The target was a DNA repair protein from Pseudobdellovibrionaceae.

Target sequence: MKKLALCAFAAGSLALMGCQSMIDKAKKEAKYSAYEMVGVEKRDLFKKEVKKVQSSQEDTSEAFKDALEKLQKIYAFDGGNLERQYKSLNSSYEDAQKEVASVHERVKTLETTAEDLFKEWEGEIQQISAADLRRKSSENLRATRQHYNQFHASLKKSEKSMDPVLQKLKDHVLYMKHNLNAKAIAGLKVESDKIQNDIAALIKNMNDSIAQAESFAKTID

Starting minibinder sequence: SEVQRRIEAGIEASERAADRVEELRRQQDAVREAADAGDPDAQAELQRLKNQANIVRVLAQYDIRKLLKAVAEQGGDPGKVARLEAVVARLNS

Folding the sequences together gives this model.
């Protein structure tokens, strides 16, 4: 610990007793701070992680909406610079790839934060000796966990649909990279309709999960 | 202001999206009897029209959510809120 190192640095042999006192005080303050974090601060951290997941899904929805628009333009190609349209689509794919990776990271952090919060809350309930307070806190934990489970189910549905759609978009981008001509692109009409529908379905799933995140965030205030 | 002009343009675009969804629904109705009777070309066309309407609706709903947030940040003009809520009702009808 840097504070303990600074204390030891300041200590000659006479300061060893004073340095030990500062070490004991720092340990007490760290323990007290950690105890407070189990309460209000951990709940605030959890709420922040819910909002980060919400924001990450909003950014991902925007990236896939942009990709959908670029797909519609290139598959409706009626002239112009096909290479420029391909590069624009590829850029949207790369943005979507980055945002999907970010969603996966945010979901993992949220799940860990939720598990830590509920485990510590449940453990603290066991320390409550007053029966009415213990019952009320247990009811609040149960209600919060139920609301989280509803939000989490919607979030996982959204998350699970991202990689298959991203892979299909990648396949289209790679095919166009290798076959960049109007005839080859016109031959993909069925595949174009399918990926557009899949992207729209993903955007809808993300919108539903974003709405669930907003609803859940209000219940933990 | 530029922010207010972008909000107004977005609301107008959302109203046009509702017009488009309603047009696509009318086109669906035009082929529904033949599709129900088993005409494979009519069945394919009905599915295509449904897919197009769903795409327009999903994108419009996404944009409306962002527009409502932007309107709230600009003071929550009740006229603009009412227009956006009317579009949502048309999209869901």
């Amino acid at each position: 610990m840097k504070k303990l190192a600074l204390c030891a640095f300041a200590a000659g042999s006479l300061a060893l007793m004073g340095c030990q006192s500062m070490i004991d005080k720092a340990k007490k303050e760290a323990k007290y701070s950690a105890y407070e974090m189990v309460g209000v601060e951990k709940r605030d951290l959890f709420k922040k992680e819910v909002k980060k997941v919400q924001s990450s899904q909003e950014d991902t929805s925007e990236a896939f909406k942009d990709a959908l628009e670029k797909l519609q333009k290139i598959y409706a190609f009626d002239g112009g610079n096909l290479e420029r349209q391909y590069k624009s689509l590829n850029s949207s794919y790369e943005d979507a790839q980055k945002e999907v990776a970010s969603v996966h990271e945010r979901v993992k952090t949220l799940e860990t934060t939720a598990e830590d919060l509920f485990k510590e809350w449940e453990g603290e309930i066991q320390q409550i000796s007053a029966a009415d307070l213990r019952r009320k806190s247990s009811e609040n934990l149960r209600a919060t966990r139920q609301h989280y489970n509803q939000f989490h189910a919607s979030l996982k549905k959204s998350e699970k649909s991202m990689d298959p759609v991203l892979q299909k978009l990648k396949d289209h981008v790679l095919y166009m990279k290798h076959n960049l001509n109007a005839k080859a692109i016109a031959g993909l009409k069925v595949e174009s309709d399918k990926i557009q529908n899949d992207i729209a379905a993903l955007i809808k799933n993300m919108n539903d999960s974003i709405a669930q995140a907003e609803s859940f965030a209000k219940t933990i205030d | 202001s530029e922010v207010q002009r972008r909000i107004e343009a977005g609301i107008e675009a959302s109203e046009r999206a509702a017009d488009r969804v309603e047009e696509l629904r009318r086109q669906q109705d035009a082929v529904r009897e033949a599709a129900d009777a088993g005409d494979p070309d009519a069945q394919a066309e009905l599915q295509r029209l449904k897919n197009q309407a769903n795409i327009v609706r999903v994108l419009a709903q996404y944009d409306i959510r962002k527009l409502l947030k932007a309107v709230a940040e600009q003071g929550g003009d009740p006229g603009k809120v009412a227009r956006l809520e009317a579009v949502v009702a048309r999209l869901n009808s």

All structures and binding effects described here were predicted computationally, and none was measured in an experiment.

## Step 1: V58→T

V58, on the binder's second helix, rested against target A200, I203 and K204. Substituting threonine was predicted to weaken binding, so the starting design remained the running best. T58 touched the same residues. As the two side chains are similar in shape, the likely cost was placing a hydroxyl on a largely nonpolar patch.

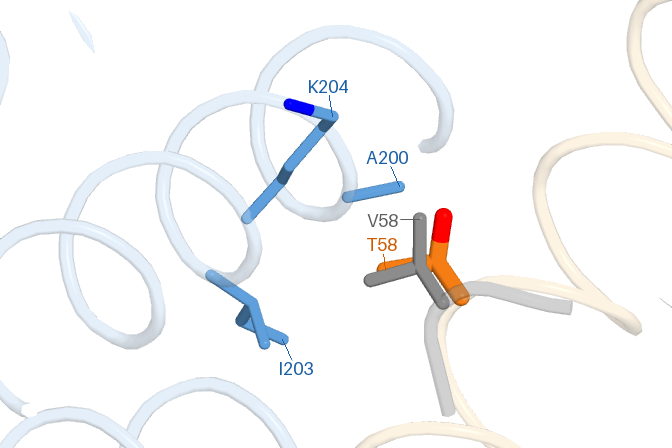
V58→T, with the old side chain in gray, the new one in orange and target A200, I203 and K204 in blue. Dashes in these pictures mark polar contacts in a single prediction; some don't hold up in repeat predictions, and the text doesn't count them.

## Step 2: N51→L

Earlier on that helix, binder N51 lay against target N197. With leucine there, predicted binding was about the same, and the substitution was not kept. L51 touched target D193 as well as N197, but these polar neighbors probably offered little reward for a hydrophobic side chain.

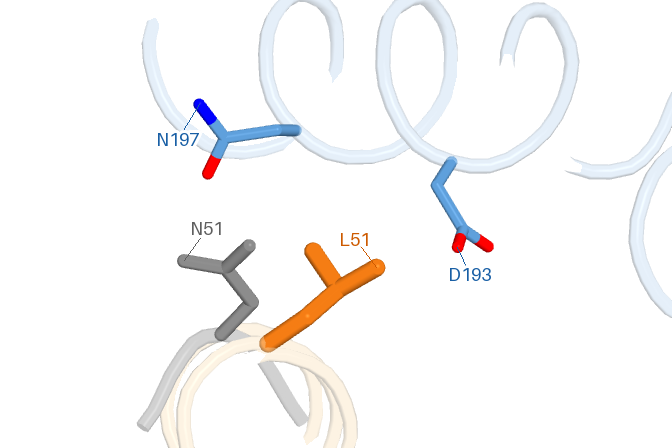
N51→L beside target D193 and N197.

## Step 3: I55→V

Binder I55, which contacted target Q196 from the second helix, was shortened to valine. The substitution was predicted to be harmless but brought no gain, and isoleucine stayed. V55 touched target L68 and Q196, while binder N54 gained a hydrogen bond to target N197. The site apparently tolerated a slightly smaller branched residue.

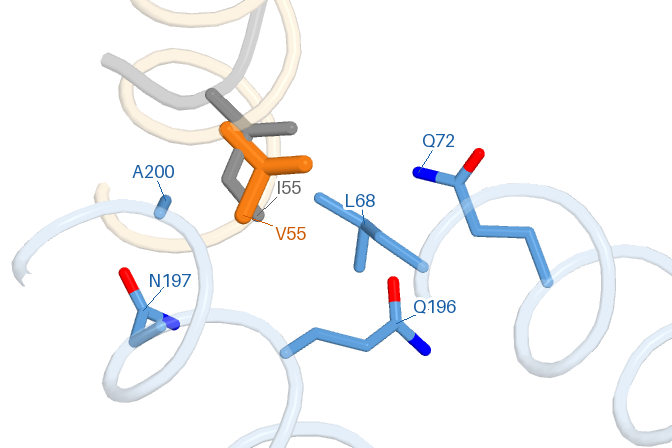
I55→V among target L68, Q196 and N197.

## Step 4: K69→F

Binder K69, on the second helix, had no stable contact with the target. Phenylalanine in its place was predicted to strengthen binding, and this variant became the running best. F69 made no consistent target contact at this step either, so the contacts did not explain the gain.

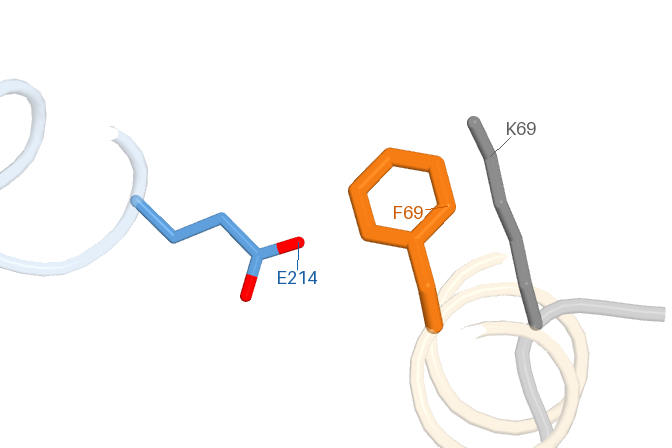
K69→F near target E214.

## Step 5: N54→I

In the running best, N54 on the second helix did not consistently touch the target. Changing it to isoleucine was predicted to diminish binding sharply, and the variant was dropped. It could not be placed on the target with confidence. The hydrogen bond seen in step 3 hinted at a role for a polar residue here, but the cause remained uncertain.

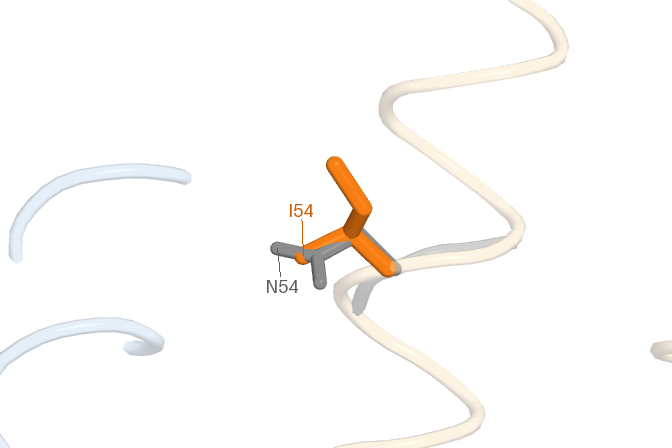
N54→I, overlaid on the running best's pose.

## Step 6: R65→L

From the second helix, binder R65 formed salt bridges with target E58 and E214, hydrogen-bonded to N207 and leaned on N207 and I210. With leucine substituted, predicted binding was far weaker, so arginine was retained. No reliable bound arrangement emerged, plausibly because leucine lacked the reach, charge and hydrogen-bond donors needed to link those residues.

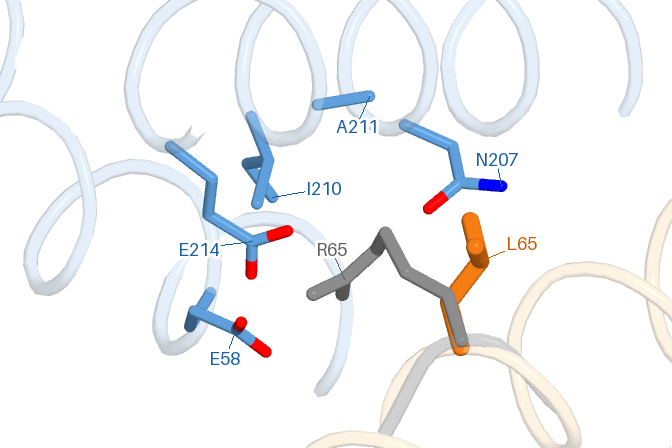
R65→L on the running best's pose, with target E58, N207, I210 and E214.

## Step 7: D63→Y

Tyrosine replaced binder D63, a second-helix residue that formed a salt bridge with target K65. This was predicted to be very harmful and was not carried forward.

Y63 lay against target K65 and E69 and hydrogen-bonded to both, but the binder shifted. Its I55 gained contact with target L68, while its V58, Y62 and R65 lost their packing against target K204, I203 and I210, respectively. The new contacts apparently could not make up for a lost charge pair and disturbed packing.

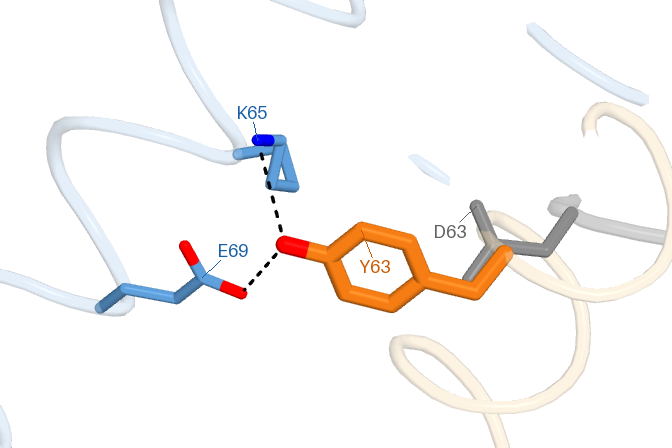
D63→Y beside target K65 and E69.

## Step 8: L59→E

Binder L59, on the second helix, sat against target K65 and L68. Glutamate there was predicted to weaken binding greatly and was rejected. The modelled complex had no dependable pose. Although a lysine was nearby, putting a charge against target L68 probably cost more than any pairing could return.

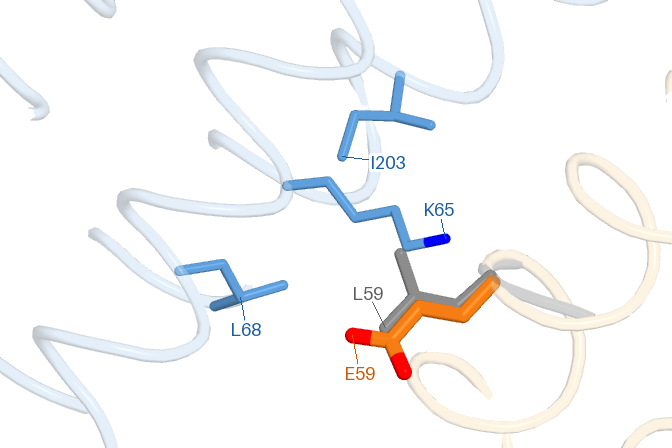
L59→E on the running best's pose, with target K65, L68 and I203.

## Step 9: K66→N

Binder K66, the second-helix salt-bridge partner of target E62, became asparagine. Predicted binding was much weaker, and the running best stood. The variant's position on the target was uncertain, but a short, neutral side chain presumably could not replace the charge pair.

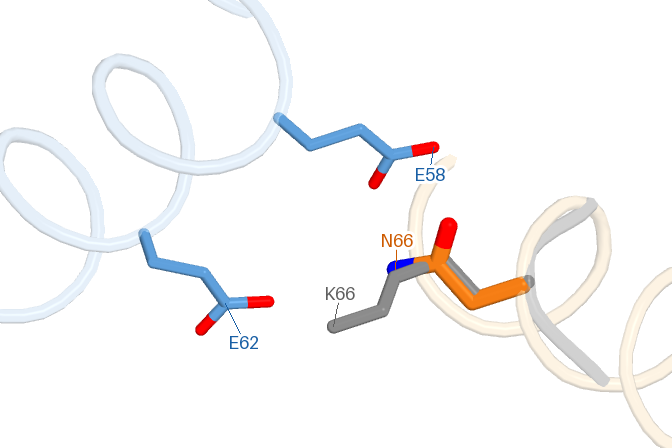
K66→N on the running best's pose, with target E58 and E62.

## Step 10: V58→L

Binder V58, nestled against target A200, I203 and K204, was changed to leucine. The substitution was predicted to diminish binding severely and was discarded. No trustworthy placement was found. Taken with the threonine result, this suggested a snug site that needed a side chain both small and nonpolar.

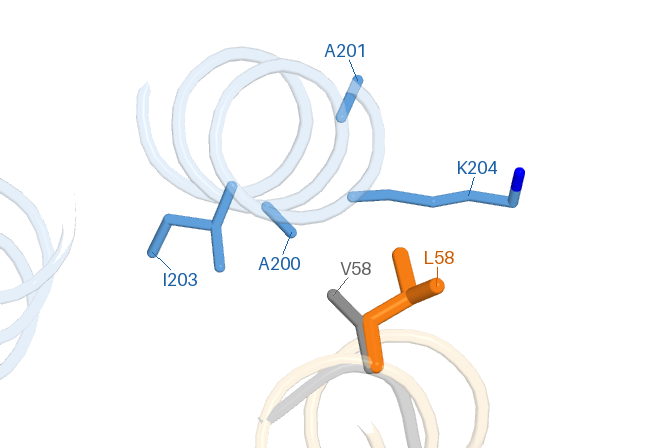
V58→L on the running best's pose, with target A200, I203 and K204.

## Step 11: Q61→S

Binder Q61, on the second helix, only grazed target N207. Serine at this position was predicted to be very harmful, so glutamine stayed. S61 had no lasting target contact, the binder moved, and its Y62 lost contact with target I203. Glutamine may have supported the neighboring interface residues, since its own marginal contact hardly explained so large a loss.

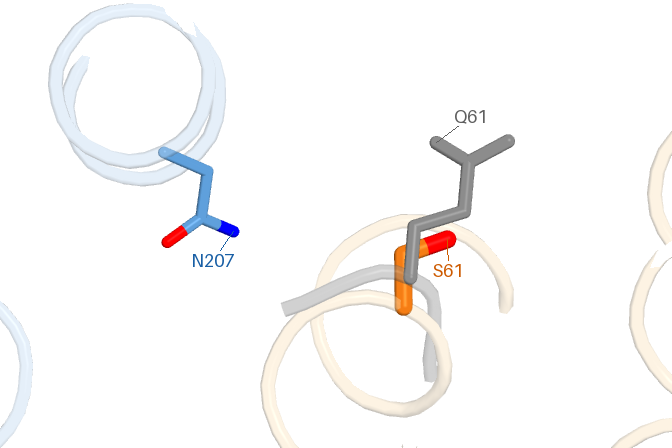
Q61→S near target N207.

## Step 12: I55→Y

Binder I55, in contact with target Q196, was exchanged for tyrosine. Predicted binding was far weaker, and the variant was set aside. It yielded no convincing bound structure. Given that valine had been tolerated, the aromatic ring was probably too bulky for the space.

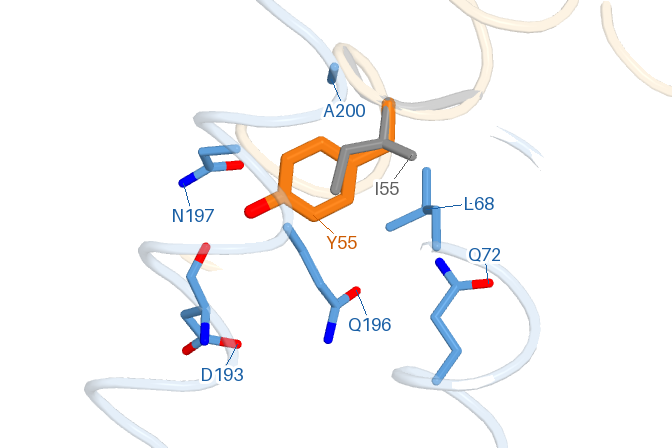
I55→Y on the running best's pose, with target L68, Q72, Q196 and A200.

## Step 13: K66→R

Arginine replaced binder K66, which paired with target E62. This was predicted to weaken binding, though less than asparagine had, and lysine was kept. R66 preserved the salt bridge, but binder Y62 no longer packed against target E62. Positive charge thus seemed important, with arginine's larger head perhaps unsettling the nearby tyrosine.

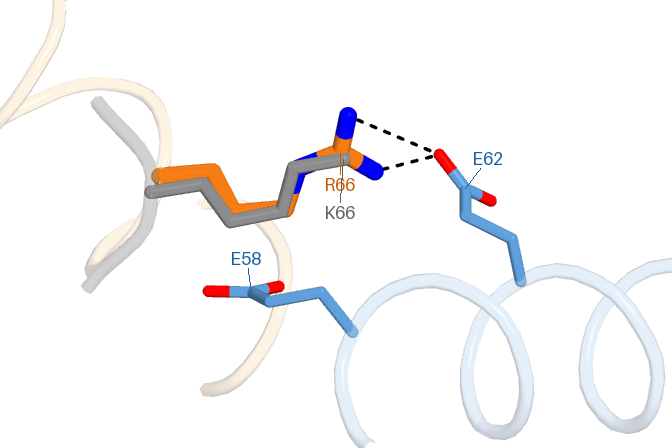
K66→R beside target E58 and E62.

## Step 14: V81→T

V81, on the binder's third helix, had no persistent target contact. Threonine there was predicted to boost binding and joined F69 in the running best. T81 did not engage the target either, leaving the gain unexplained by contacts. An effect on the binder's own fold was one possibility.

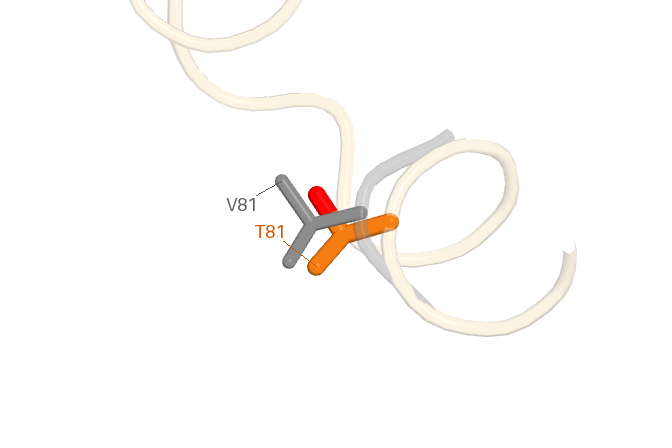
The binder's V81→T substitution in close-up.

## Step 15: A30→E

A30, on the binder's first helix and without a regular target partner, became glutamate. Predicted binding was essentially unchanged, and alanine was retained. E30 found no partner either, so the added charge probably lay too far from the interface to matter.

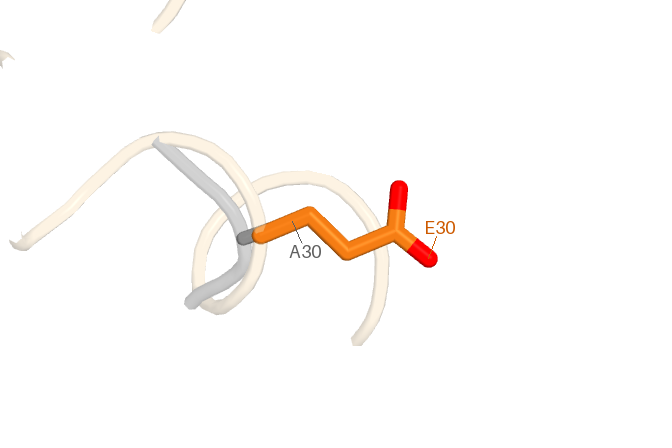
The binder's A30→E substitution in close-up.

## Step 16: V56→A

Binder V56 lay on the second helix but made no sustained contact with the target. Trimming it to alanine was predicted to be helpful, and the substitution entered the running best. A56 likewise lacked such contact, so the benefit was presumably indirect, perhaps from alanine's greater preference for helices.

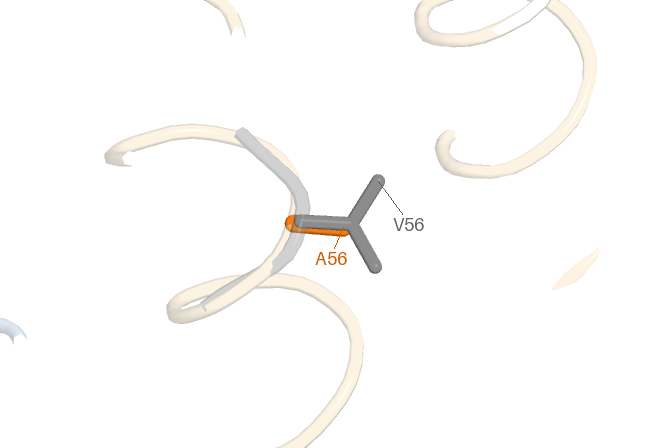
The binder's V56→A substitution in close-up.

## The resulting design

The best design overall combined K69→F, V81→T and V56→A: SEVQRRIEAGIEASERAADRVEELRRQQDAVREAADAGDPDAQAELQRLKNQANIARVLAQYDIRKLLFAVAEQGGDPGKTARLEAVVARLNS

Its predicted binding was far stronger than the starting design's, and its interface was modelled with confidence. In this complex, binder F69 rested against target E214, a contact that had not been steady when the phenylalanine was introduced.

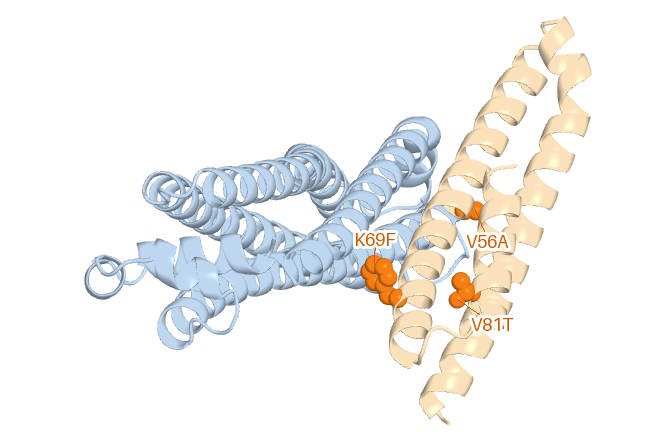
The final complex, with the target in pale blue, the binder in pale orange and the substituted side chains as orange spheres.

## What the target wanted from a binder

The predictions favored an interface carried by the binder's second helix, with a closely fitted nonpolar center. This meant a small valine at 58 against target A200, I203 and K204, leucine at 59 against target K65 and L68, and isoleucine or valine at 55. Binder Y62, never substituted, reached across target S61, E62, K65, I203 and N207, and hydrogen-bonded to E62 and the backbone of E58.

Beside that center, the predictions favored complementary charges: binder D63 with target K65, binder R65 with target E58, and binder K66, in preference to arginine, with target E62. They also favored keeping binder N54 and Q61 despite their sparse contacts, whereas position 51 accepted asparagine or leucine.

They disfavored extra bulk at binder positions 55 and 58, a hydroxyl at 58, a negative charge at 59 and the removal of any of those charge pairs. Every predicted gain came from a position with no steady target contact beforehand, so the favored design kept the original contact residues and added A56, F69 and T81.